The target is antibiotic biosynthesis monooxygenase.

Target sequence: MPYGLQVRLKVKDYARWKSDFDREDTIAIRKAGGEKSYQIFRTIDDPNTLVLLCEWDSLDNLQKYAQSEELRELMQRAGVTDPGEAYVLEELDRGSV

Starting minibinder: SEEEERLRRLKNSLDSIRKYVRKLVREKGDRKKAERVIRQLKEIAEKGDGDSAALARYYIERLEKFLKENQ

Co-folded model of the target and the binder:
């Protein structure tokens, strides 16, 4: 069952944020927590607004991660200035045209 | 040097992971997640060059001992 987390973030510096996002410790924490993959988008109107769409292995793991102190600490370290809204999602369909 | 900086960054990540694993076990009681995190460290050891692998293995050995002592 594919579950997703969509998060809108504001960052001061994308390169700094991405460098932290790619650190071995953040990857290990996310994978151990259940993250399977991610996509990172940036809004056209504000290049410092990111939208992440992450695939997760289970709803229970996703909900635990979304409310975790560990996530909040990682966001602070990575330079997130606004941790915006997050949506816990179930994927209904996927296609290409 | 670039190699010294890379090893320093890795050490910082491993220190962070060590603190996280200890917290999972002692504060959260989540031994299964701690074991999954250690599995990710083993992947680092397998993919790294000699110095990186040795550093990761050092942390893995200490963390596995910690888990045994805190069963």
């Amino acid at each position: 069952m594919p579950y997703g987390l969509q998060v809108r973030l504001k960052v001061k510096d994308y390169a700094r944020w991405k460098s932290d996002f790619d650190r071995e410790d953040t990857i290990a924490i996310r994978k151990a927590g259940g993250e399977k993959s991610y996509q990172i988008f940036r809004t056209i109107d504000d290049p410092n607004t990111l939208v992440l769409l992450c695939e997760w292995d289970s709803l229970d793991n996703l909900q635990k991660y979304a409310q975790s102190e560990e996530l909040r600490e990682l966001m602070q370290r990575a330079g997130v200035t606004d941790p915006g809204e997050a949506y816990v999602l179930e994927e209904l369909d996927r296609g290409s045209v | 040097s670039e190699e010294e900086e890379r090893l320093r960054r890795l050490k910082n990540s491993l220190d962070s992971i060590r603190k996280y694993v200890r917290k999972l076990v002692r504060e959260k009681g989540d031994r299964k997640k701690a074991e999954r995190v250690i599995r990710q460290l083993k992947e680092i050891a397998e993919k790294g060059d000699g110095d990186s692998a040795a550093l990761a293995r050092y942390y893995i050995e200490r963390l596995e001992k910690f888990l045994k002592e805190n069963q």

All structures and binding effects here are computed predictions, not measurements.

The first step, L10I with R36K, ranks lower than the start, which remains the template. Binder L10 rests against target E24, while binder R36 touches target A32 and hydrogen-bonds to its backbone. The shorter lysine may miss that bond, but the variant's placement is too uncertain to tell.

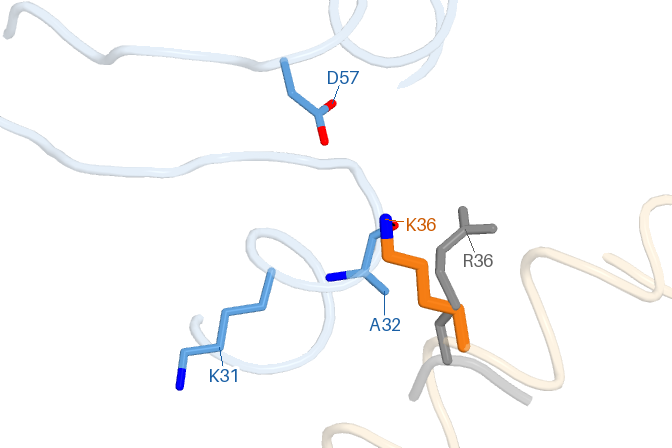
R36K near target K31 and A32, with the old side chain gray, the new one orange and target residues blue. Only one of the repeated predictions is pictured each time, with dashes for its possible hydrogen bonds; the text counts only contacts that most of the models share.

R9V plus E43D is predicted to destabilize the complex. Binder R9 has no steady partner, whereas E43 forms a salt bridge with target K31. Aspartate keeps the charge with less reach, a possible cost, though no reliable pose emerges.

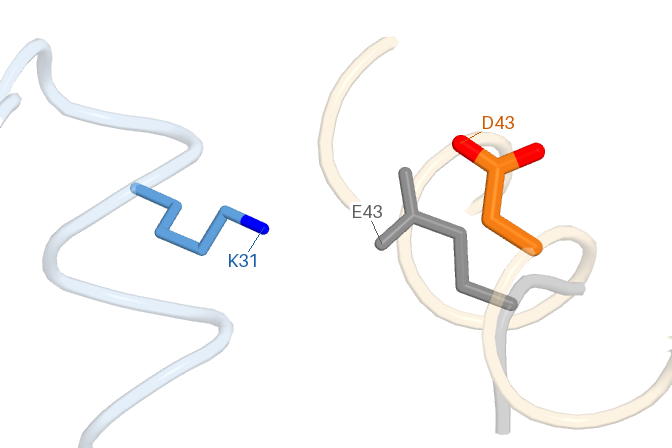
E43D beside target K31, overlaid on the template's pose.

Combining R9H, I17Y and K23R makes binding less likely, by the model. In the template, I17 lies against target D25 and K23 pairs with target E69. Tyrosine might crowd the target helix, but the variant docks uncertainly and no substitution is isolated.

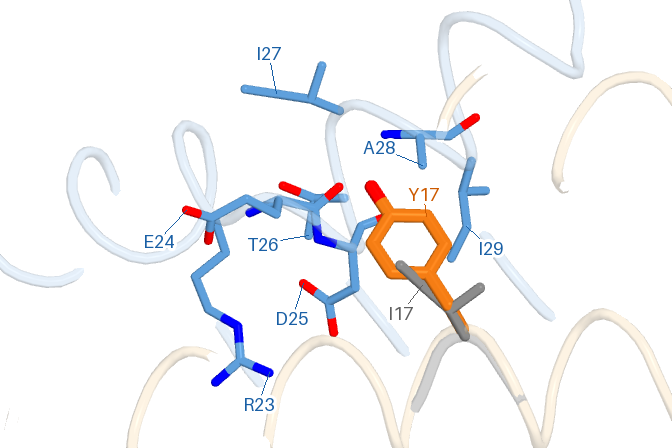
I17Y in the template's pose, with target D25, A28 and I29.

S16Q with K33W ranks lower. Binder S16 hydrogen-bonds to target D25, and binder K33 makes no consistent contact. Glutamine's longer, flexible arm may hold that bond poorly, although the model gives no dependable arrangement to check.

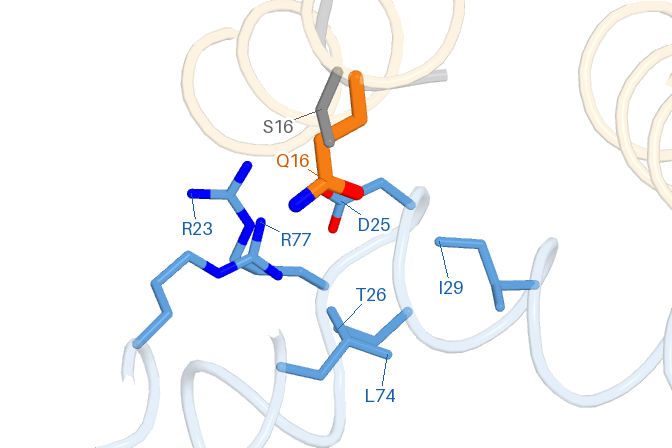
S16Q superimposed on the template near target D25 and I29.

The next step, Q40R and E43R, is expected to destabilize the complex. Both original residues engage target K31, through a hydrogen bond and a salt bridge respectively. The new pose is unresolved, but two arginines beside a lysine would plausibly be repelled.

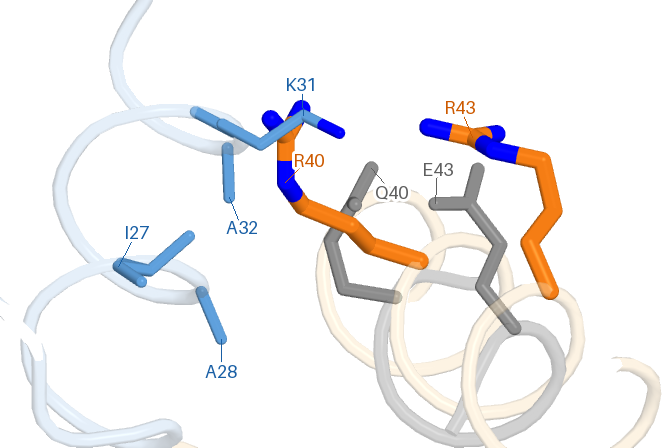
Q40R and E43R around target A28 and K31, in the template's pose.

V37I with Q40A ranks far higher and becomes the template. I37 keeps valine's contact with target A32. A40 gives up the hydrogen bond to target K31 but nestles against target A28, K31 and A32, suggesting that this alanine-rich patch suits nonpolar packing. Elsewhere, binder S13 gains hydrogen bonds to target D25 and the backbone of E24 and D25, while binder I44 leaves target E24. Neither substitution can be credited alone.

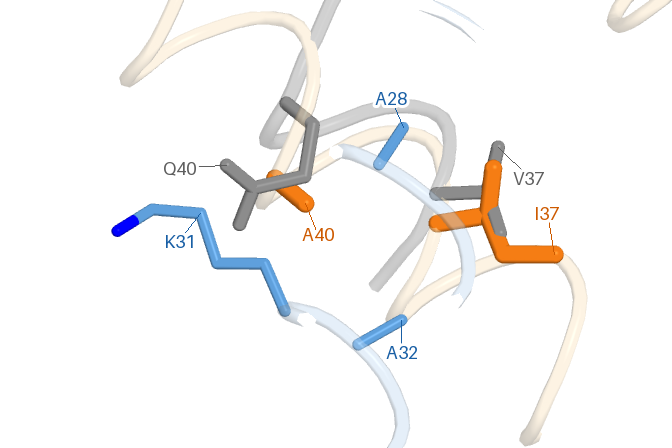
Q40A and V37I facing target A28, K31 and A32.

With L10V and L41R, the design is much less likely to bind, by the model, and has no settled pose. These leucines contact target E24 and A28, respectively. Valine shortens one contact surface, and arginine probably puts a charge against an alanine that cannot compensate for it.

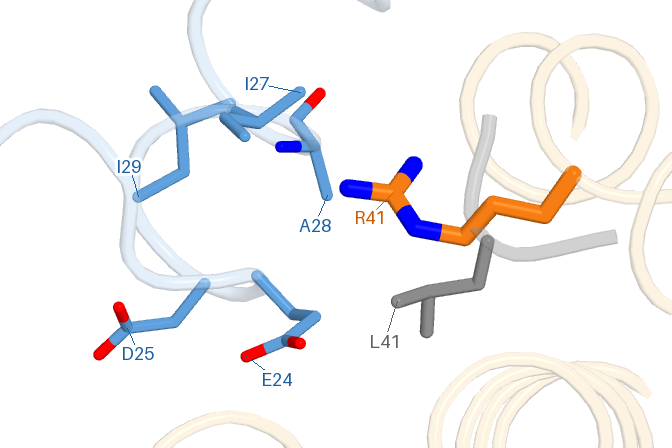
L41R overlaid on the template near target E24 and A28.

N12G, S13H and E43Y together rank far lower. Binder N12 only grazes target R23, but S13 hydrogen-bonds to target E24 and D25, and binder E43 pairs with target K31. No trustworthy pose results. Crowding at 13, the missing charge at 43 and glycine's tendency to loosen helices could all contribute.

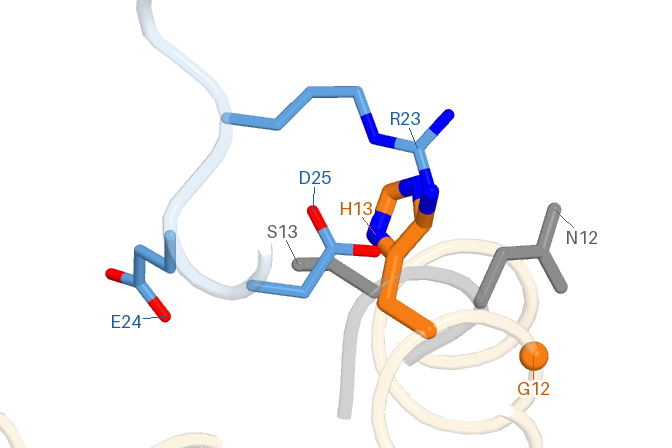
S13H and N12G beside target R23, E24 and D25.

Pairing S13A with A40Q is predicted to destabilize the complex sharply. Alanine removes the hydroxyl that bonds to target E24 and D25, and glutamine returns a polar group to the patch around target A28. Either might matter, since the new contacts cannot be assigned.

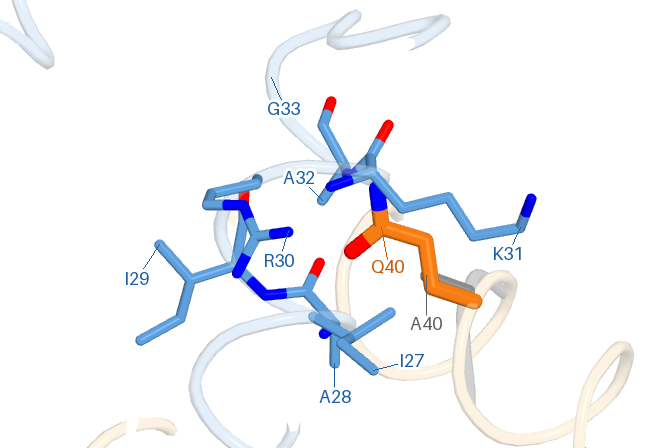
A40Q in the template's pose, by target A28, K31 and A32.

I17V with K28E ranks lower. Valine still touches target D25 but no longer reaches target I29, and binder position 28 has no steady partner either way. Binder S16 also loses its hydrogen bond to target D25, and binder A40 its contact with target A32, so the smaller side chain may loosen the surrounding fit.

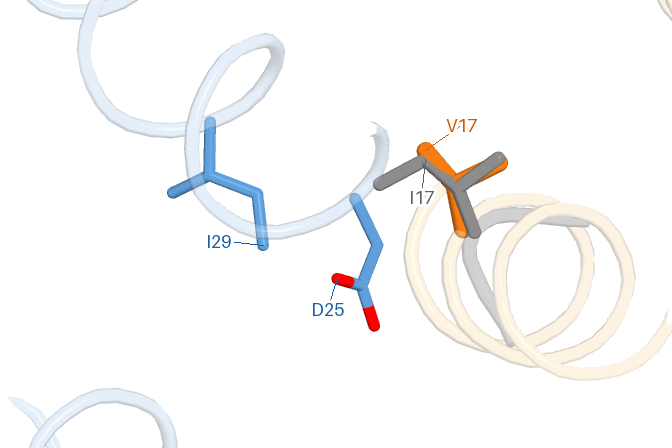
I17V with target D25 and I29.

The step combining S16H, K28H and A40Y is predicted to stabilize the complex greatly, and all three carry forward. Y40 lies across target E24, I27, A28 and K31 and hydrogen-bonds to E24, so a broad ring with a polar tip seems to suit this stretch of helix. H16 keeps the bond to target D25, while H28 makes no steady contact.

The pose also shifts. Binder I17 trades target I29 for A28, binder K33 meets target A32, and binder S13 loses its backbone bonds but settles against target E24. The gain belongs to the combination.

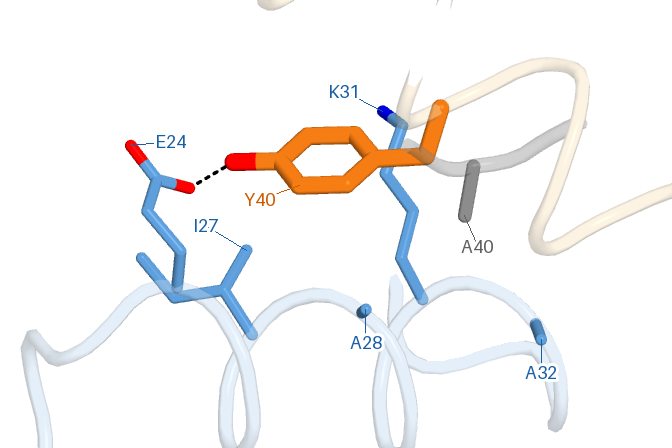
A40Y alongside target E24, I27, A28 and K31.

Against this template, S13A, H16S and Y40V rank far lower. A13 still touches target E24 and D25 but loses its hydrogen bond, whereas S16 keeps its own to D25. V40 covers target A28, K31 and A32 without reaching E24 or I27, and binder K47 ends up near the like-charged target K31. Lost bonds and repulsion may both count.

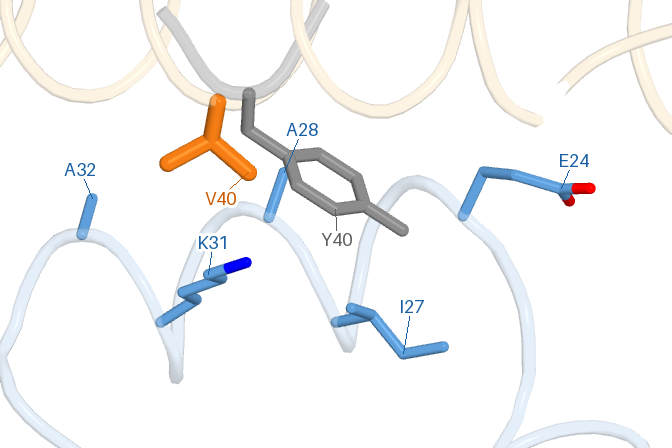
Y40V with target E24, I27, A28, K31 and A32.

S13W, H16R and I37V make binding far less likely, by the model. Binder S13 and H16 both hydrogen-bond to target D25, and binder I37 touches target A32. Tryptophan is probably too large for serine's place, though the variant cannot be positioned reliably.

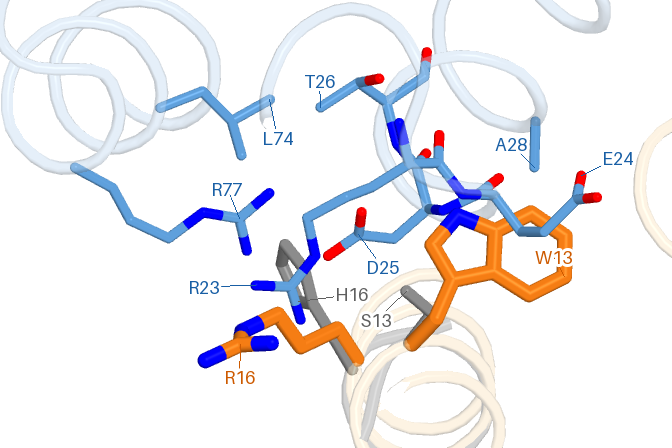
H16R and S13W superimposed on the template around target E24 and D25.

S13R plus R36T also ranks far lower, with no clear docking. The substitutions replace the hydrogen-bond donors to target D25 and the A32 backbone. Arginine's charge complements the acidic patch, but its bulk may not fit, and threonine likely falls short of A32.

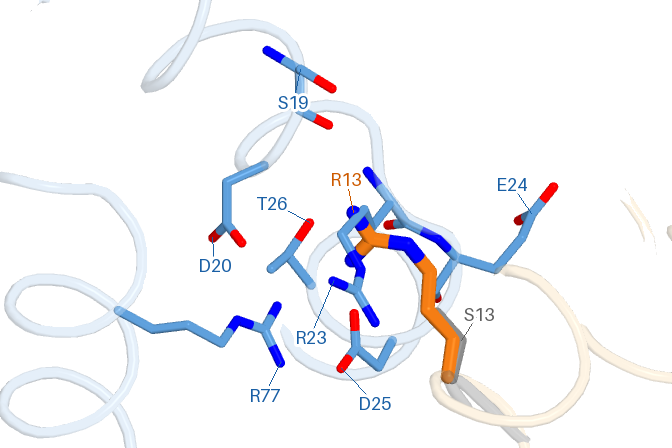
S13R in the template's pose, near target R23, E24 and D25.

For Y40A with E43F, the prediction is a strongly destabilized complex. Binder E43 now only brushes target K31, while Y40 supplies broad packing and the bond to target E24. Losing the ring is a plausible cause, but the pose is uncertain and phenylalanine may contribute.

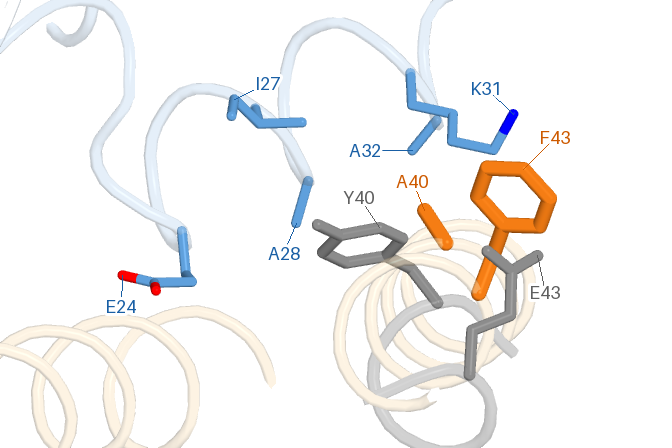
Y40A and E43F opposite target E24, A28 and K31.

Reverting with H16S and H28K ranks far lower. S16 still bonds to target D25, and K28 gains a salt bridge with target E70, among other new polar contacts. However, binder S13 loses its bond to D25, and binder Y40 its packing against target E24. These mixed changes hardly explain so large a drop, but one or both histidines appear to matter.

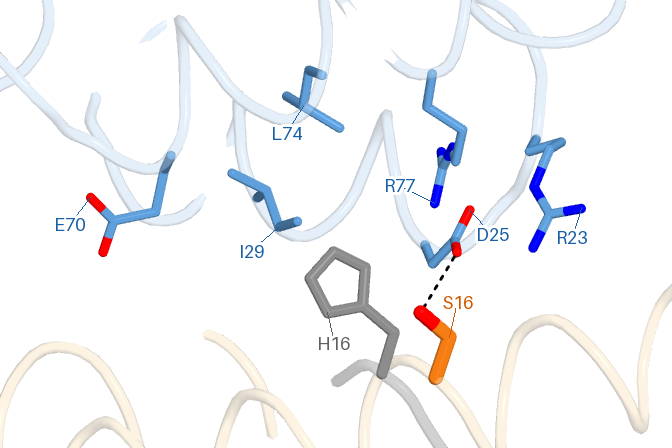
H16S near target D25, I29 and L74.

I17R, R36L and I37F leave the design much less likely to bind, by the model. The original residues grip target D25, A28 and A32. The binder now adopts a different pose in which none of the replacements steadily touches the target, perhaps because added charge and bulk disrupt the close packing.

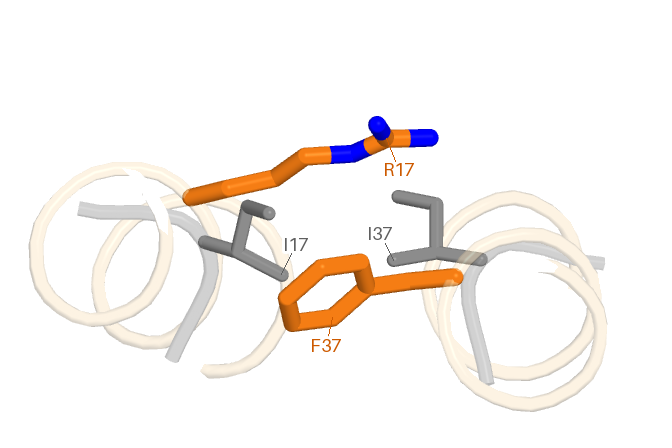
I17R and I37F, with the template laid onto the new pose and no target residue close enough to draw.

H16S, Y20L and Y40A rank lower. S16 retains the bond to target D25, and L20 preserves the contacts with target I29 and E70, but A40 cannot reach target E24 or I27. New salt bridges from binder K23 and K33 to target E69 and E70, respectively, may soften the loss.

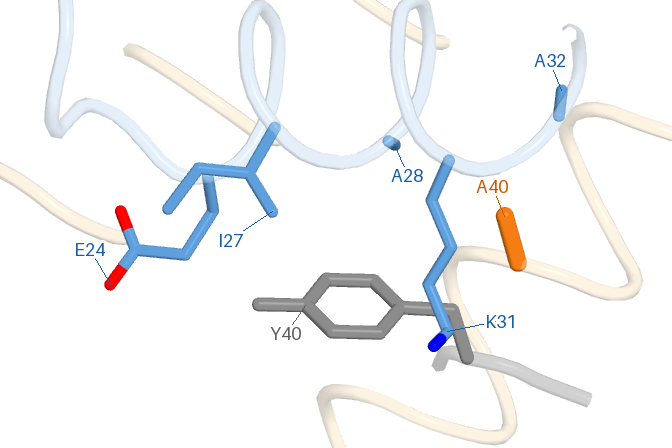
Y40A beside target E24, I27, A28 and K31.

The best design overall carries S16H, K28H, V37I and Q40Y, and ranks far higher than the start, with a confidently predicted interface.

Its sequence: SEEEERLRRLKNSLDHIRKYVRKLVREHGDRKKAERIIRYLKEIAEKGDGDSAALARYYIERLEKFLKENQ

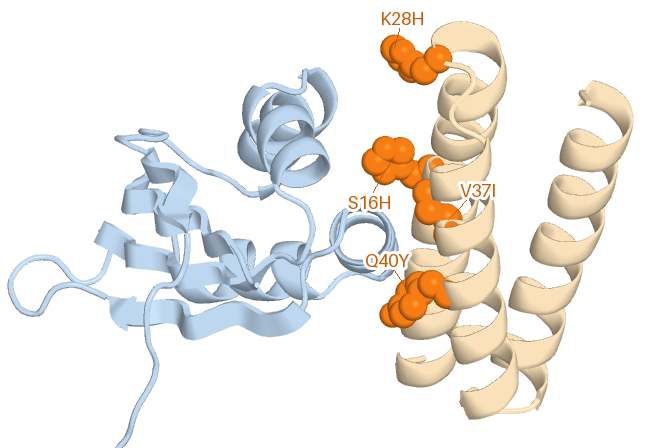
The final complex, with the target pale blue, the binder pale orange and side chains that differ from the start as orange spheres.

The predictions favor a binder whose first two helices grip the target helix from E24 to A32. On the first, they prefer a small hydrogen-bonding serine at 13 and histidine at 16, both facing target D25, although H16's benefit is never fully separated from that of H28. Binder L10, I17 and Y20 supply the surrounding hydrophobic packing. On the second, they favor tyrosine at 40, spanning target E24 to K31, with isoleucine at 37 against target A32 and arginine at 36 reaching its backbone.

The model disfavors combinations that put bulk at binder position 13 or remove its hydroxyl, place arginine at 17 or 41, shrink Y40, or gather positive charge beside target K31. Extra salt bridges at the edges do not appear to make up for a poorer fit along the central helix.